# Nanobody substitutions against N4 gp14-like protein

The target, N4 gp14-like protein: METNHMVFVFGSNNAGIHGAGAALYARNNKGAEMGVGEGPTGMSYALPTKYRAHGGRLVTCHISDVAKAVQRFMDFAKEHSYMSFQVTRIGCGLAGFHDSDIAPLFQAAPDNCYFSEAWKPWLKPTAKYWGNE

The starting nanobody, numbered sequentially: QVQLVESGGGLVQPGGSLRLSCVASGFIFSRDVMNWFRQAPGKEREFVAGVFGSRGFTYYADSVKGRFTVSRDDAKNTVYLQMNSLKPEDTGVYYCKRTGFPVTDSLWGQGTQVTVSS

Structure prediction before any mutation:
Amino acid sequence: METNHMVFVFGSNNAGIHGAGAALYARNNKGAEMGVGEGPTGMSYALPTKYRAHGGRLVTCHISDVAKAVQRFMDFAKEHSYMSFQVTRIGCGLAGFHDSDIAPLFQAAPDNCYFSEAWKPWLKPTAKYWGNE
Amino acid sequence: QVQLVESGGGLVQPGGSLRLSCVASGFIFSRDVMNWFRQAPGKEREFVAGVFGSRGFTYYADSVKGRFTVSRDDAKNTVYLQMNSLKPEDTGVYYCKRTGFPVTDSLWGQGTQVTVSS
């Protein structure tokens, strides 16, 4: 599926240090801005799954905080129905969550959200997919 | 609280052009989404064009692609809609809408009338 017109939704840290993985890809290819840890940034959306602790270490957020961030994303997606969102496997890379922890948080996502095919076991039969990754 | 004021509407013949402005009374932040909607009498408001992000990424309804251009000038707290090759079906009240992040309240302007008629 062509995704170059979609808003790239990636797992971030709350400080907006886009230095590796999907965050680095978003910075290099989607206009994601250093210092923007949550919300729309360039042709992308930062969804925080890590925070910067004392001493500068990046620490994985509690799942309840990720759920709140997912809800804020879904509210944004619902408000902007004319956009399409490419939702990556949020938090399942460097943040260390399993797909089974995160994918269910998106079950109520609006129709303009597209997911990795890896999340199919946890999403509604009507869910849409952009591909694998 | 920010207020949005649209201007630049008017009567124009088919094929003509208009430039709409939306001036915000406060700062427009780079993460705010600024949209244009329009409403013909007896119809629902429909999305026309929008711009968001610090780099001004733009989105357009299929019915206006290639004819309309949205832009923002954050230094002037203003969003523009350049409308070219206007058609009678473009007639309606054009509204500016601001949505902040996180999504809590959307702010609408009062609208400016655009009439495309021979």
């Amino acid at each position: 599926m062509e995704t170059n017109h979609m808003v790239f939704v990636f797992g971030s840290n709350n400080a907006g240090i886009h230095g590796a993985g999907a965050a680095l890809y978003a910075r290099n290819n989607k206009g994601a801005e250093m210092g923007v840890g949550e919300g729309p940034t360039g042709m992308s959306y930062a969804l925080p799954t890590k925070y910067r602790a004392h001493g500068g270490r990046l620490v994985t957020c509690h799942i309840s905080d990720v759920a709140k961030a997912v809800q804020r994303f879904m509210d944004f997606a619902k408000e902007h129905s004319y956009m399409s969102f490419q939702v990556t496997r949020i938090g399942c890379g460097l943040a260390g969550f399993h797909d089974s922890d995160i994918a269910p948080l998106f079950q109520a996502a609006p129709d303009n959200c597209y997911f990795s095919e890896a999340w199919k076991p946890w999403l509604k039969p009507t869910a849409k997919y952009w591909g694998n990754e | 609280q920010v207020q949005l004021v649209e201007s630049g509407g008017g009567l124009v013949q088919p094929g003509g052009s208009l430039r709409l402005s939306c001036v915000a009374s406060g700062f427009i932040f780079s993460r705010d989404v600024m949209n244009w909607f329009r409403q013909a009498p007896g119809k629902e408001r429909e999305f026309v064009a929008g711009v968001f992000g610090s780099r001004g990424f733009t989105y357009y309804a299929d019915s206006v692609k290639g004819r309309f251009t949205v832009s923002r000038d954050d230094a002037k707290n203003t969003v523009y809609l350049q409308m070219n090759s206007l058609k009678p079906e473009d007639t309606g009240v054009y509204y500016c809408k601001r949505t902040g992040f996180p999504v809590t309240d959307s702010l609408w302007g009062q609208g400016t009338q655009v009439t495309v008629s021979s």

All structures and outcomes here are a model's predictions, unverified by measurement.

## CDR3 and its neighbours

Q: Round 1 is F57->M + V103->W. Binder F57 lies against target G42 and M43, and binder V103 against target D75, F76 and E79. Is this bad news for binding?

A: Yes, predicted binding falls. M57 keeps only G42. W103 hydrogen-bonds to target Y45 and covers G39, P40, R72 and F76, while binder F101 loses target E38, G39 and P40. The bulky tryptophan may displace a useful neighbour.

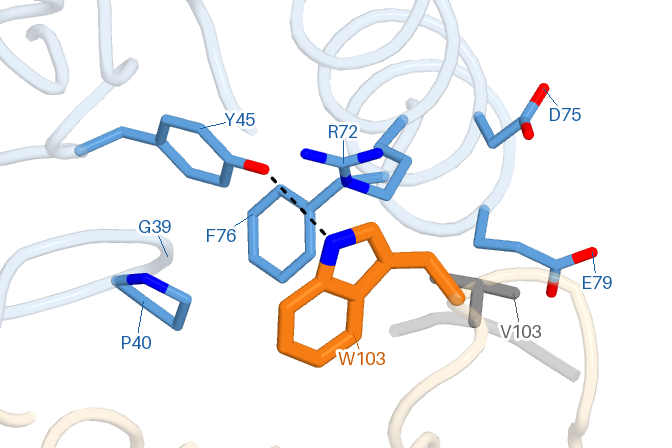
V103->W near target G39, P40 and Y45, with the old side chain gray, the new one orange and target residues blue. Here and below, any dashes link polar atoms that lie close in one sampled model; the description keeps to bonds found in a majority of the models.

Q: Round 2 is N35->S + S106->T. These binder residues hydrogen-bond to target Y82 and E79, respectively. Is affinity enhanced?

A: No, predicted affinity is comparable, and neither substitution is kept. T106 preserves its bond, while S35 hardly reaches Y82, suggesting that bond matters little.

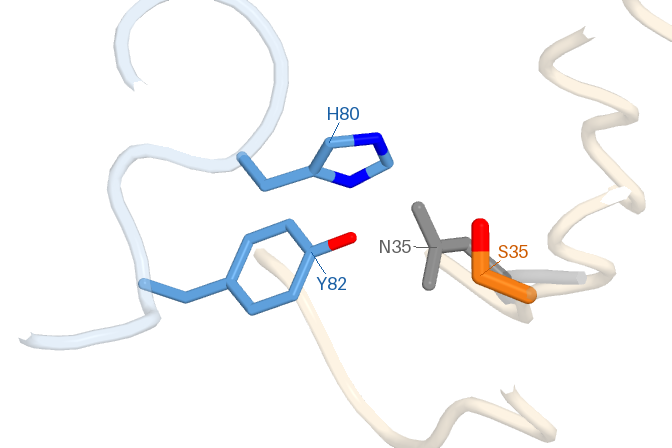
N35->S beside target H80 and Y82.

Q: Round 3 is T99->S + F101->Y. Binder T99 rests against target E79 and H80, and binder F101 against target E38, G39, P40, Y45 and F76. What's the likely effect?

A: Likely a loss in binding. S99 only grazes its partners, and Y101 hydrogen-bonds to E38 and Y45 but leaves F76. The new bonds may not repay the lost packing.

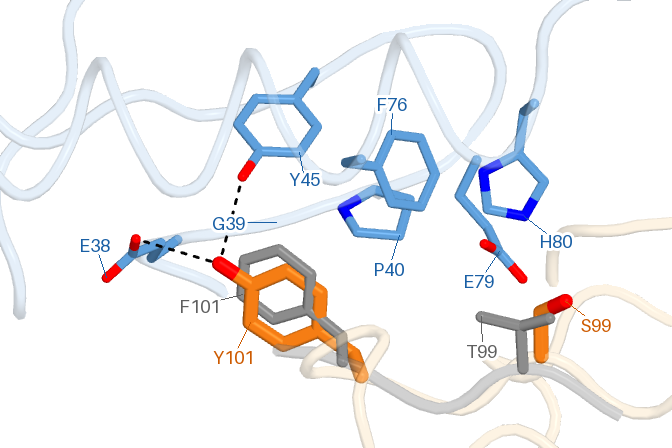
T99->S + F101->Y with target E38, Y45, F76 and H80.

Q: Round 4 is Y59->W + P102->A. Binder Y59 bonds to the backbone of target H5 and touches M43, Y82 and M83; binder P102 touches target R72. Is the pair worth keeping?

A: No, predicted binding declines sharply, and the model cannot place the binder reliably. Tryptophan may crowd its site, or alanine may loosen CDR3.

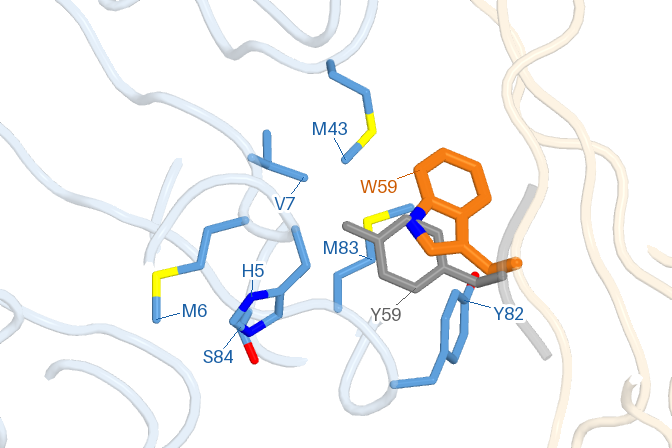
Y59->W among target H5, M43, Y82 and M83.

Q: Round 5 is T99->K + F101->N, at the binder positions facing target H80 and P40, respectively. Which way does affinity move?

A: Steeply downward in the prediction, with no trustworthy pose. Small, polar asparagine probably cannot replace the ring's packing, and lysine may be too long.

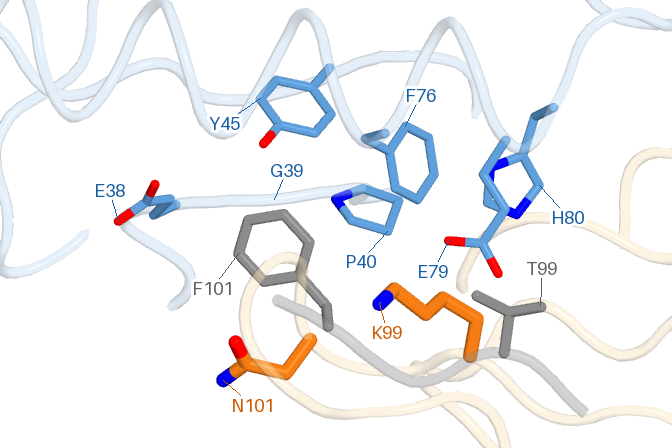
T99->K + F101->N near target P40, F76 and H80.

## CDR1, CDR2 and the surface around target G42

Q: Round 6 is V33->T + R55->G. Binder V33 contacts target F76 and H80, while binder R55 just brushes target G31. Does this variant bind better or worse?

A: Better, as modelled, and it becomes the working design. T33 keeps H80, and G55 scarcely meets the target. Binder F37 gains target Y82 and binder F52 gains target V7 and F76, though binder F52 and Y59 lose target M43. Either substitution could be letting these rings resettle.

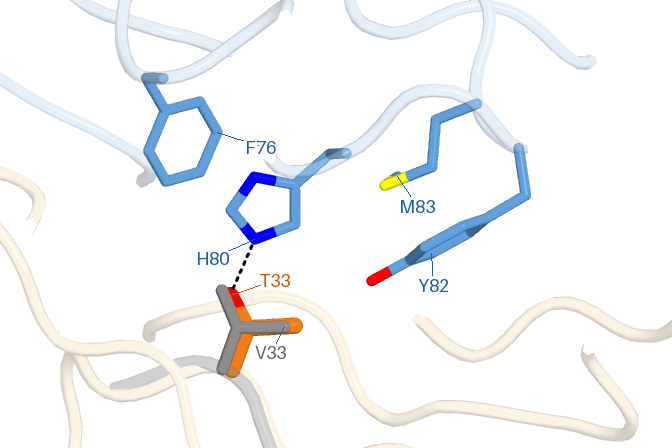
V33->T beside target F76 and H80.

Q: Round 7 is S54->D + F101->L. Binder S54 hydrogen-bonds to target E33 and the backbone of P40 and G42; binder F101 covers the patch around target P40. Is this bad news?

A: Yes, very bad for predicted binding, and no dependable pose emerges. Aspartate may repel E33, and leucine lacks the ring's flat face.

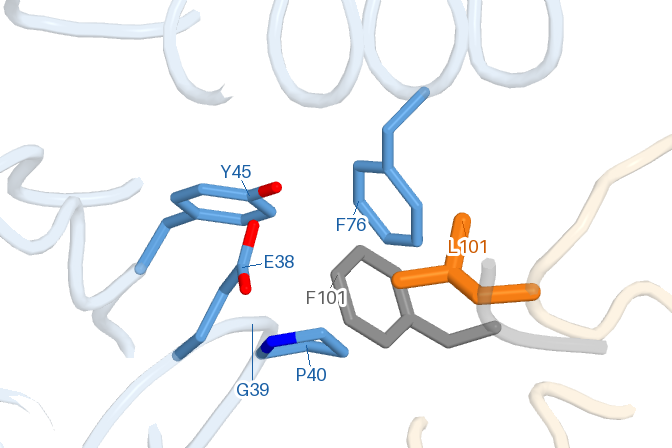
F101->L laid onto the earlier pose, near target P40, Y45 and F76.

Q: Round 8 is F52->Y + K97->N. Binder F52 touches target V7, P40, F76 and M83, and binder K97 forms a salt bridge with target E79. Is affinity enhanced?

A: Yes, predicted affinity is greatly enhanced, and this becomes the working design. The pose shifts: Y52 sits against target V7, M43 and M83, and N97 has no lasting partner. Binder R31 trades its bond to the backbone of target E38 for bonds to that of G31 and A32. Binder N35 and S54 lose their bonds to target Y82 and E33. The new seating apparently outweighs these losses, though neither substitution can take sole credit.

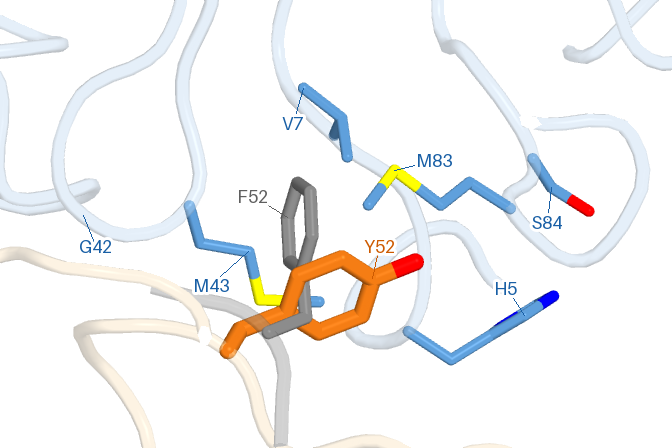
F52->Y with target V7, M43 and M83, the old binder laid onto the new pose.

Q: Round 9 is G53->L + F101->Y. Binder G53 makes a backbone-to-backbone hydrogen bond with target G42, and binder F101 still covers target P40 and F76. What's the likely effect?

A: Likely a large loss, with the binder's placement uncertain. Y101 still allowed a pose in round 3, so leucine may be obstructing the close approach of the backbones.

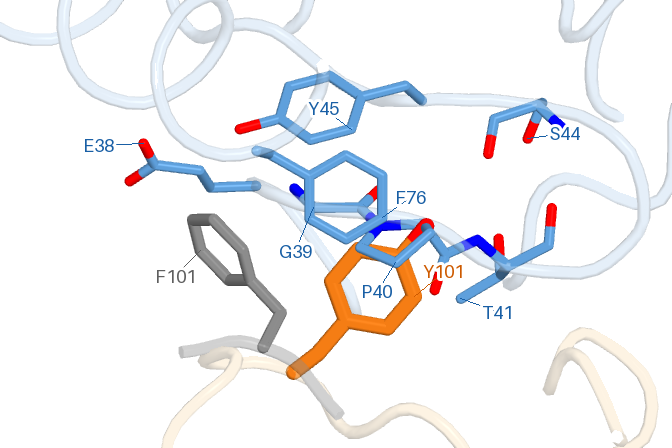
F101->Y laid onto the earlier pose, near target P40, Y45 and F76.

Q: Round 10 is R31->K + S54->N. Binder R31 bonds to the backbone of target G31, A32 and G42 and touches E33 and T41; binder S54 rests against target G42. Is the pair worth keeping?

A: No, predicted binding declines. K31 forms a salt bridge with target E33, and N54 bonds to target G31 and E33, but binder T33 and G53 lose their bonds to the backbone of target G42. Lysine probably cannot reproduce arginine's fan of hydrogen bonds.

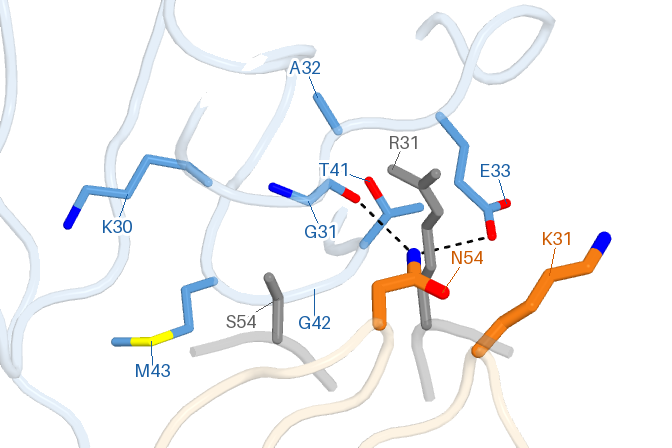
R31->K + S54->N with target G31, E33 and G42.

Q: Round 11 is R31->S + V103->R. Binder R31 holds the backbone of target G31 and A32, and binder V103 now touches only target E79. Which way does affinity move?

A: Far downward in the model, without a credible pose. Serine is probably too short for those bonds, and placing arginine near acidic E79 brings no rescue.

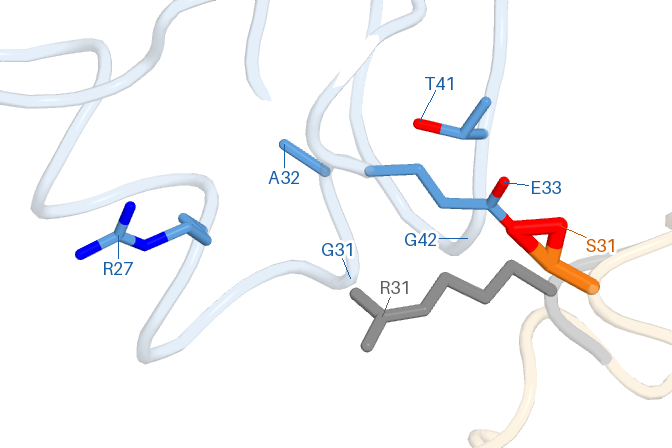
R31->S near target G31, A32 and E33.

Q: Round 12 is Y52->I + F57->V. Binder Y52 contacts target V7, M43 and M83, and binder F57 contacts target N4, H5 and M43. Better or worse?

A: Much worse, by prediction, and the pose is unresolved. Both replacements are hydrophobic but smaller, so they may leave gaps around M43.

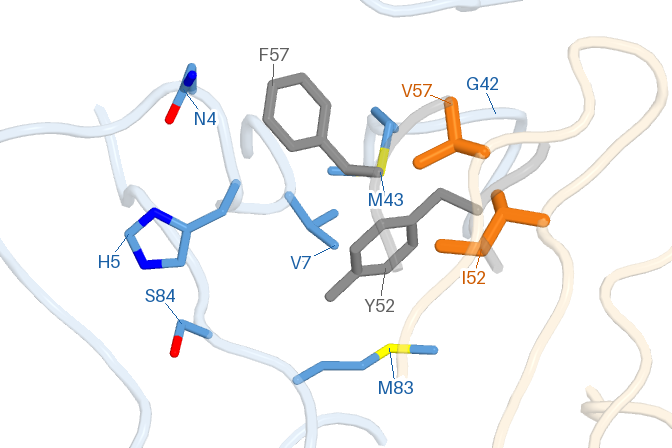
Y52->I + F57->V among target H5, V7, M43 and M83.

Q: Round 13 is R31->V + G53->R. Both binder residues bond to the backbone of target G42, and R31 also to that of G31 and A32. Is this bad news?

A: Yes, predicted binding drops heavily, with no reliable placement. Valine's side chain cannot hydrogen-bond, and arginine may not fit where glycine sat.

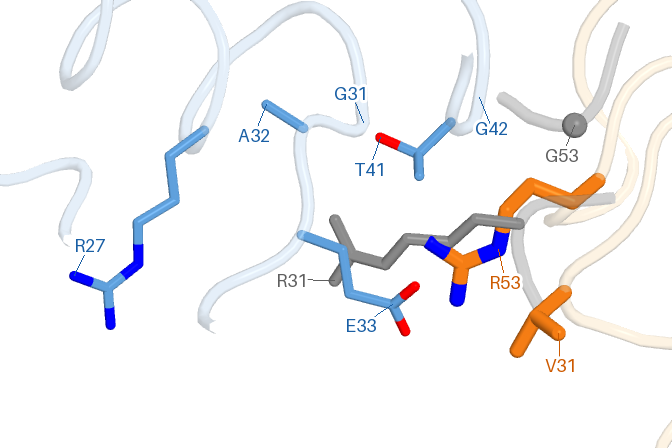
R31->V + G53->R near target G31, A32 and G42.

Q: Round 14 is Y52->D + F57->W, replacing the two binder rings that share target M43. Is affinity enhanced?

A: No, computed affinity is greatly diminished, and no convincing pose appears. Burying a charge against valine and methionine is probably costly, which obscures tryptophan's own effect.

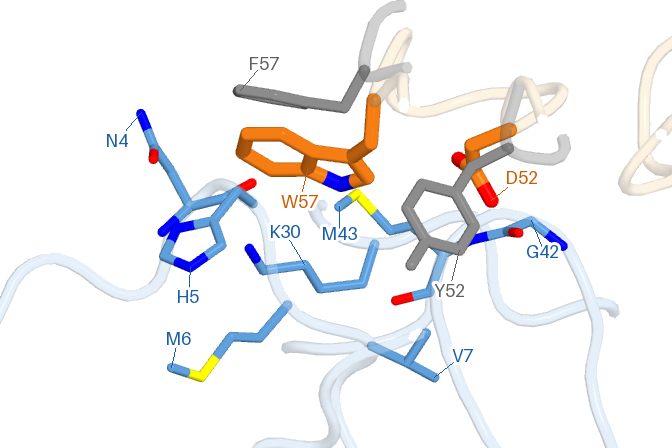
Y52->D + F57->W laid onto the earlier pose, near target H5, V7 and M43.

## CDR2, CDR3 and the target helix bearing F76

Q: Round 15 is S54->T + G100->E. Binder S54 sits against target G42, and binder G100 skims target F76. What's the likely effect?

A: Likely a large loss. T54 bonds to target E33, and E100 finds no stable partner. The pose shifts, returning binder R31 from target G31 and A32 to E38, and restoring binder N35's bond to target Y82. This seems to undo round 8's reseating.

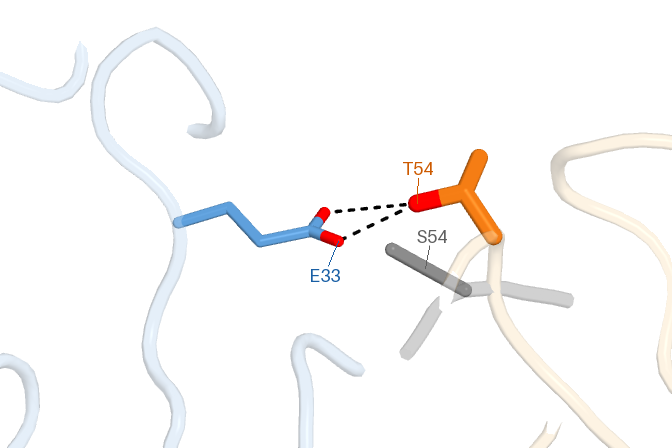
S54->T beside target E33, the old binder laid onto the new pose.

Q: Round 16 is N97->K + V103->T. Binder N97 has no consistent contact, and binder V103 touches target E79. Is the pair worth keeping?

A: Not especially; predicted binding barely changes, and the working design stays. K97 grazes target H80 and Y82 without recovering its salt bridge, while T103 touches E79 and H80. This hints that Y52 mattered more than N97 in round 8.

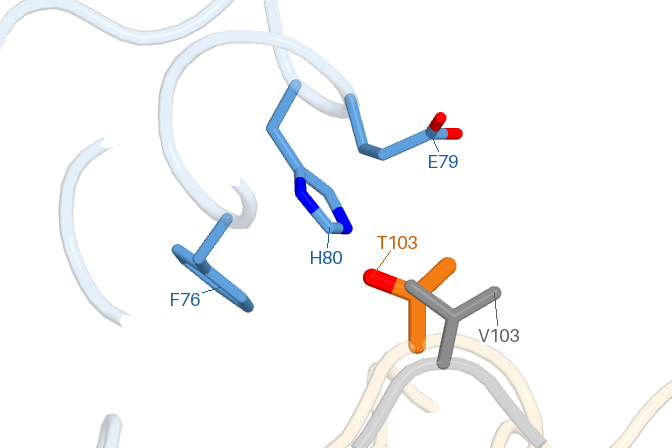
V103->T with target F76, E79 and H80.

Q: Round 17 is Y52->M + F101->S. These binder rings cover target V7, M43 and M83, and the patch around target P40, respectively. Which way does affinity move?

A: Sharply downward, as computed, leaving the pose in doubt. Flexible methionine and tiny serine probably cannot fill the space of two rings.

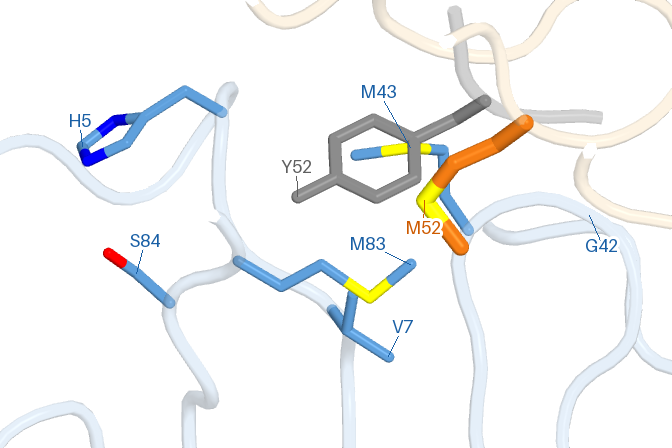
Y52->M among target V7, M43 and M83.

Q: Round 18 is S54->D + T99->I. Binder S54 contacts target G42, and binder T99 now contacts target F76 and H80. Better or worse?

A: Far worse in the prediction. I99 adds target M83 and D54 moves to target G31, while binder R31 loses its bond to target A32 and its packing against G31 and T41. Aspartate may disturb the arginine's hold.

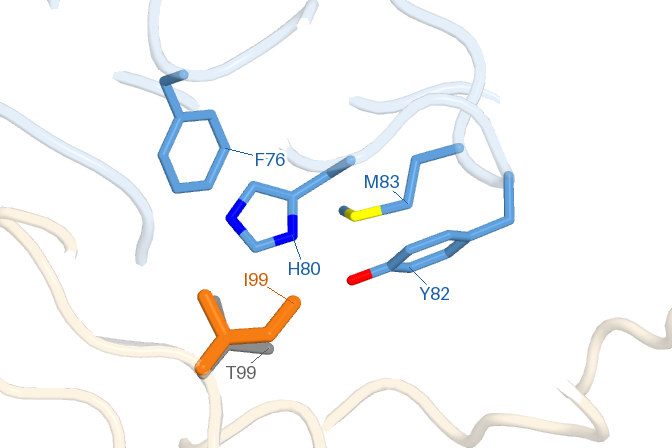
T99->I near target F76, H80 and M83.

## What this target wants from a binder

The best design comes from round 8 and carries V33->T + R55->G + F52->Y + K97->N. It is predicted to bind far better than the start, through a confidently modelled interface.

Its sequence: QVQLVESGGGLVQPGGSLRLSCVASGFIFSRDTMNWFRQAPGKEREFVAGVYGSGGFTYYADSVKGRFTVSRDDAKNTVYLQMNSLKPEDTGVYYCNRTGFPVTDSLWGQGTQVTVSS

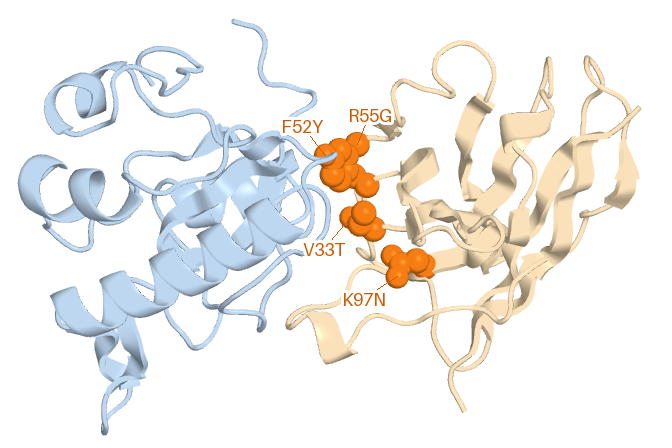
The final complex, target pale blue and binder pale orange, with side chains that differ from the start as orange spheres.

Because substitutions came in pairs, single-position preferences remain inferences. The predictions favor aromatic cover: binder Y52 and F57 around target M43, binder F101 over target P40, Y45 and F76, and binder F37, F47 and Y59 around target Y82.

They also favor gripping the target's backbone, with arginine at binder position 31 reaching target G31 and A32, and binder R31, T33 and G53 bonding to target G42. Small residues suit binder positions 53, 54 and 100, threonine suits 99, and valine or threonine suits 103.

The changes to avoid are removing the rings at binder 52 or 101, replacing binder R31, and adding bulk or charge beside target G42. A new hydrogen bond or salt bridge appears to be worth little when it costs that fit.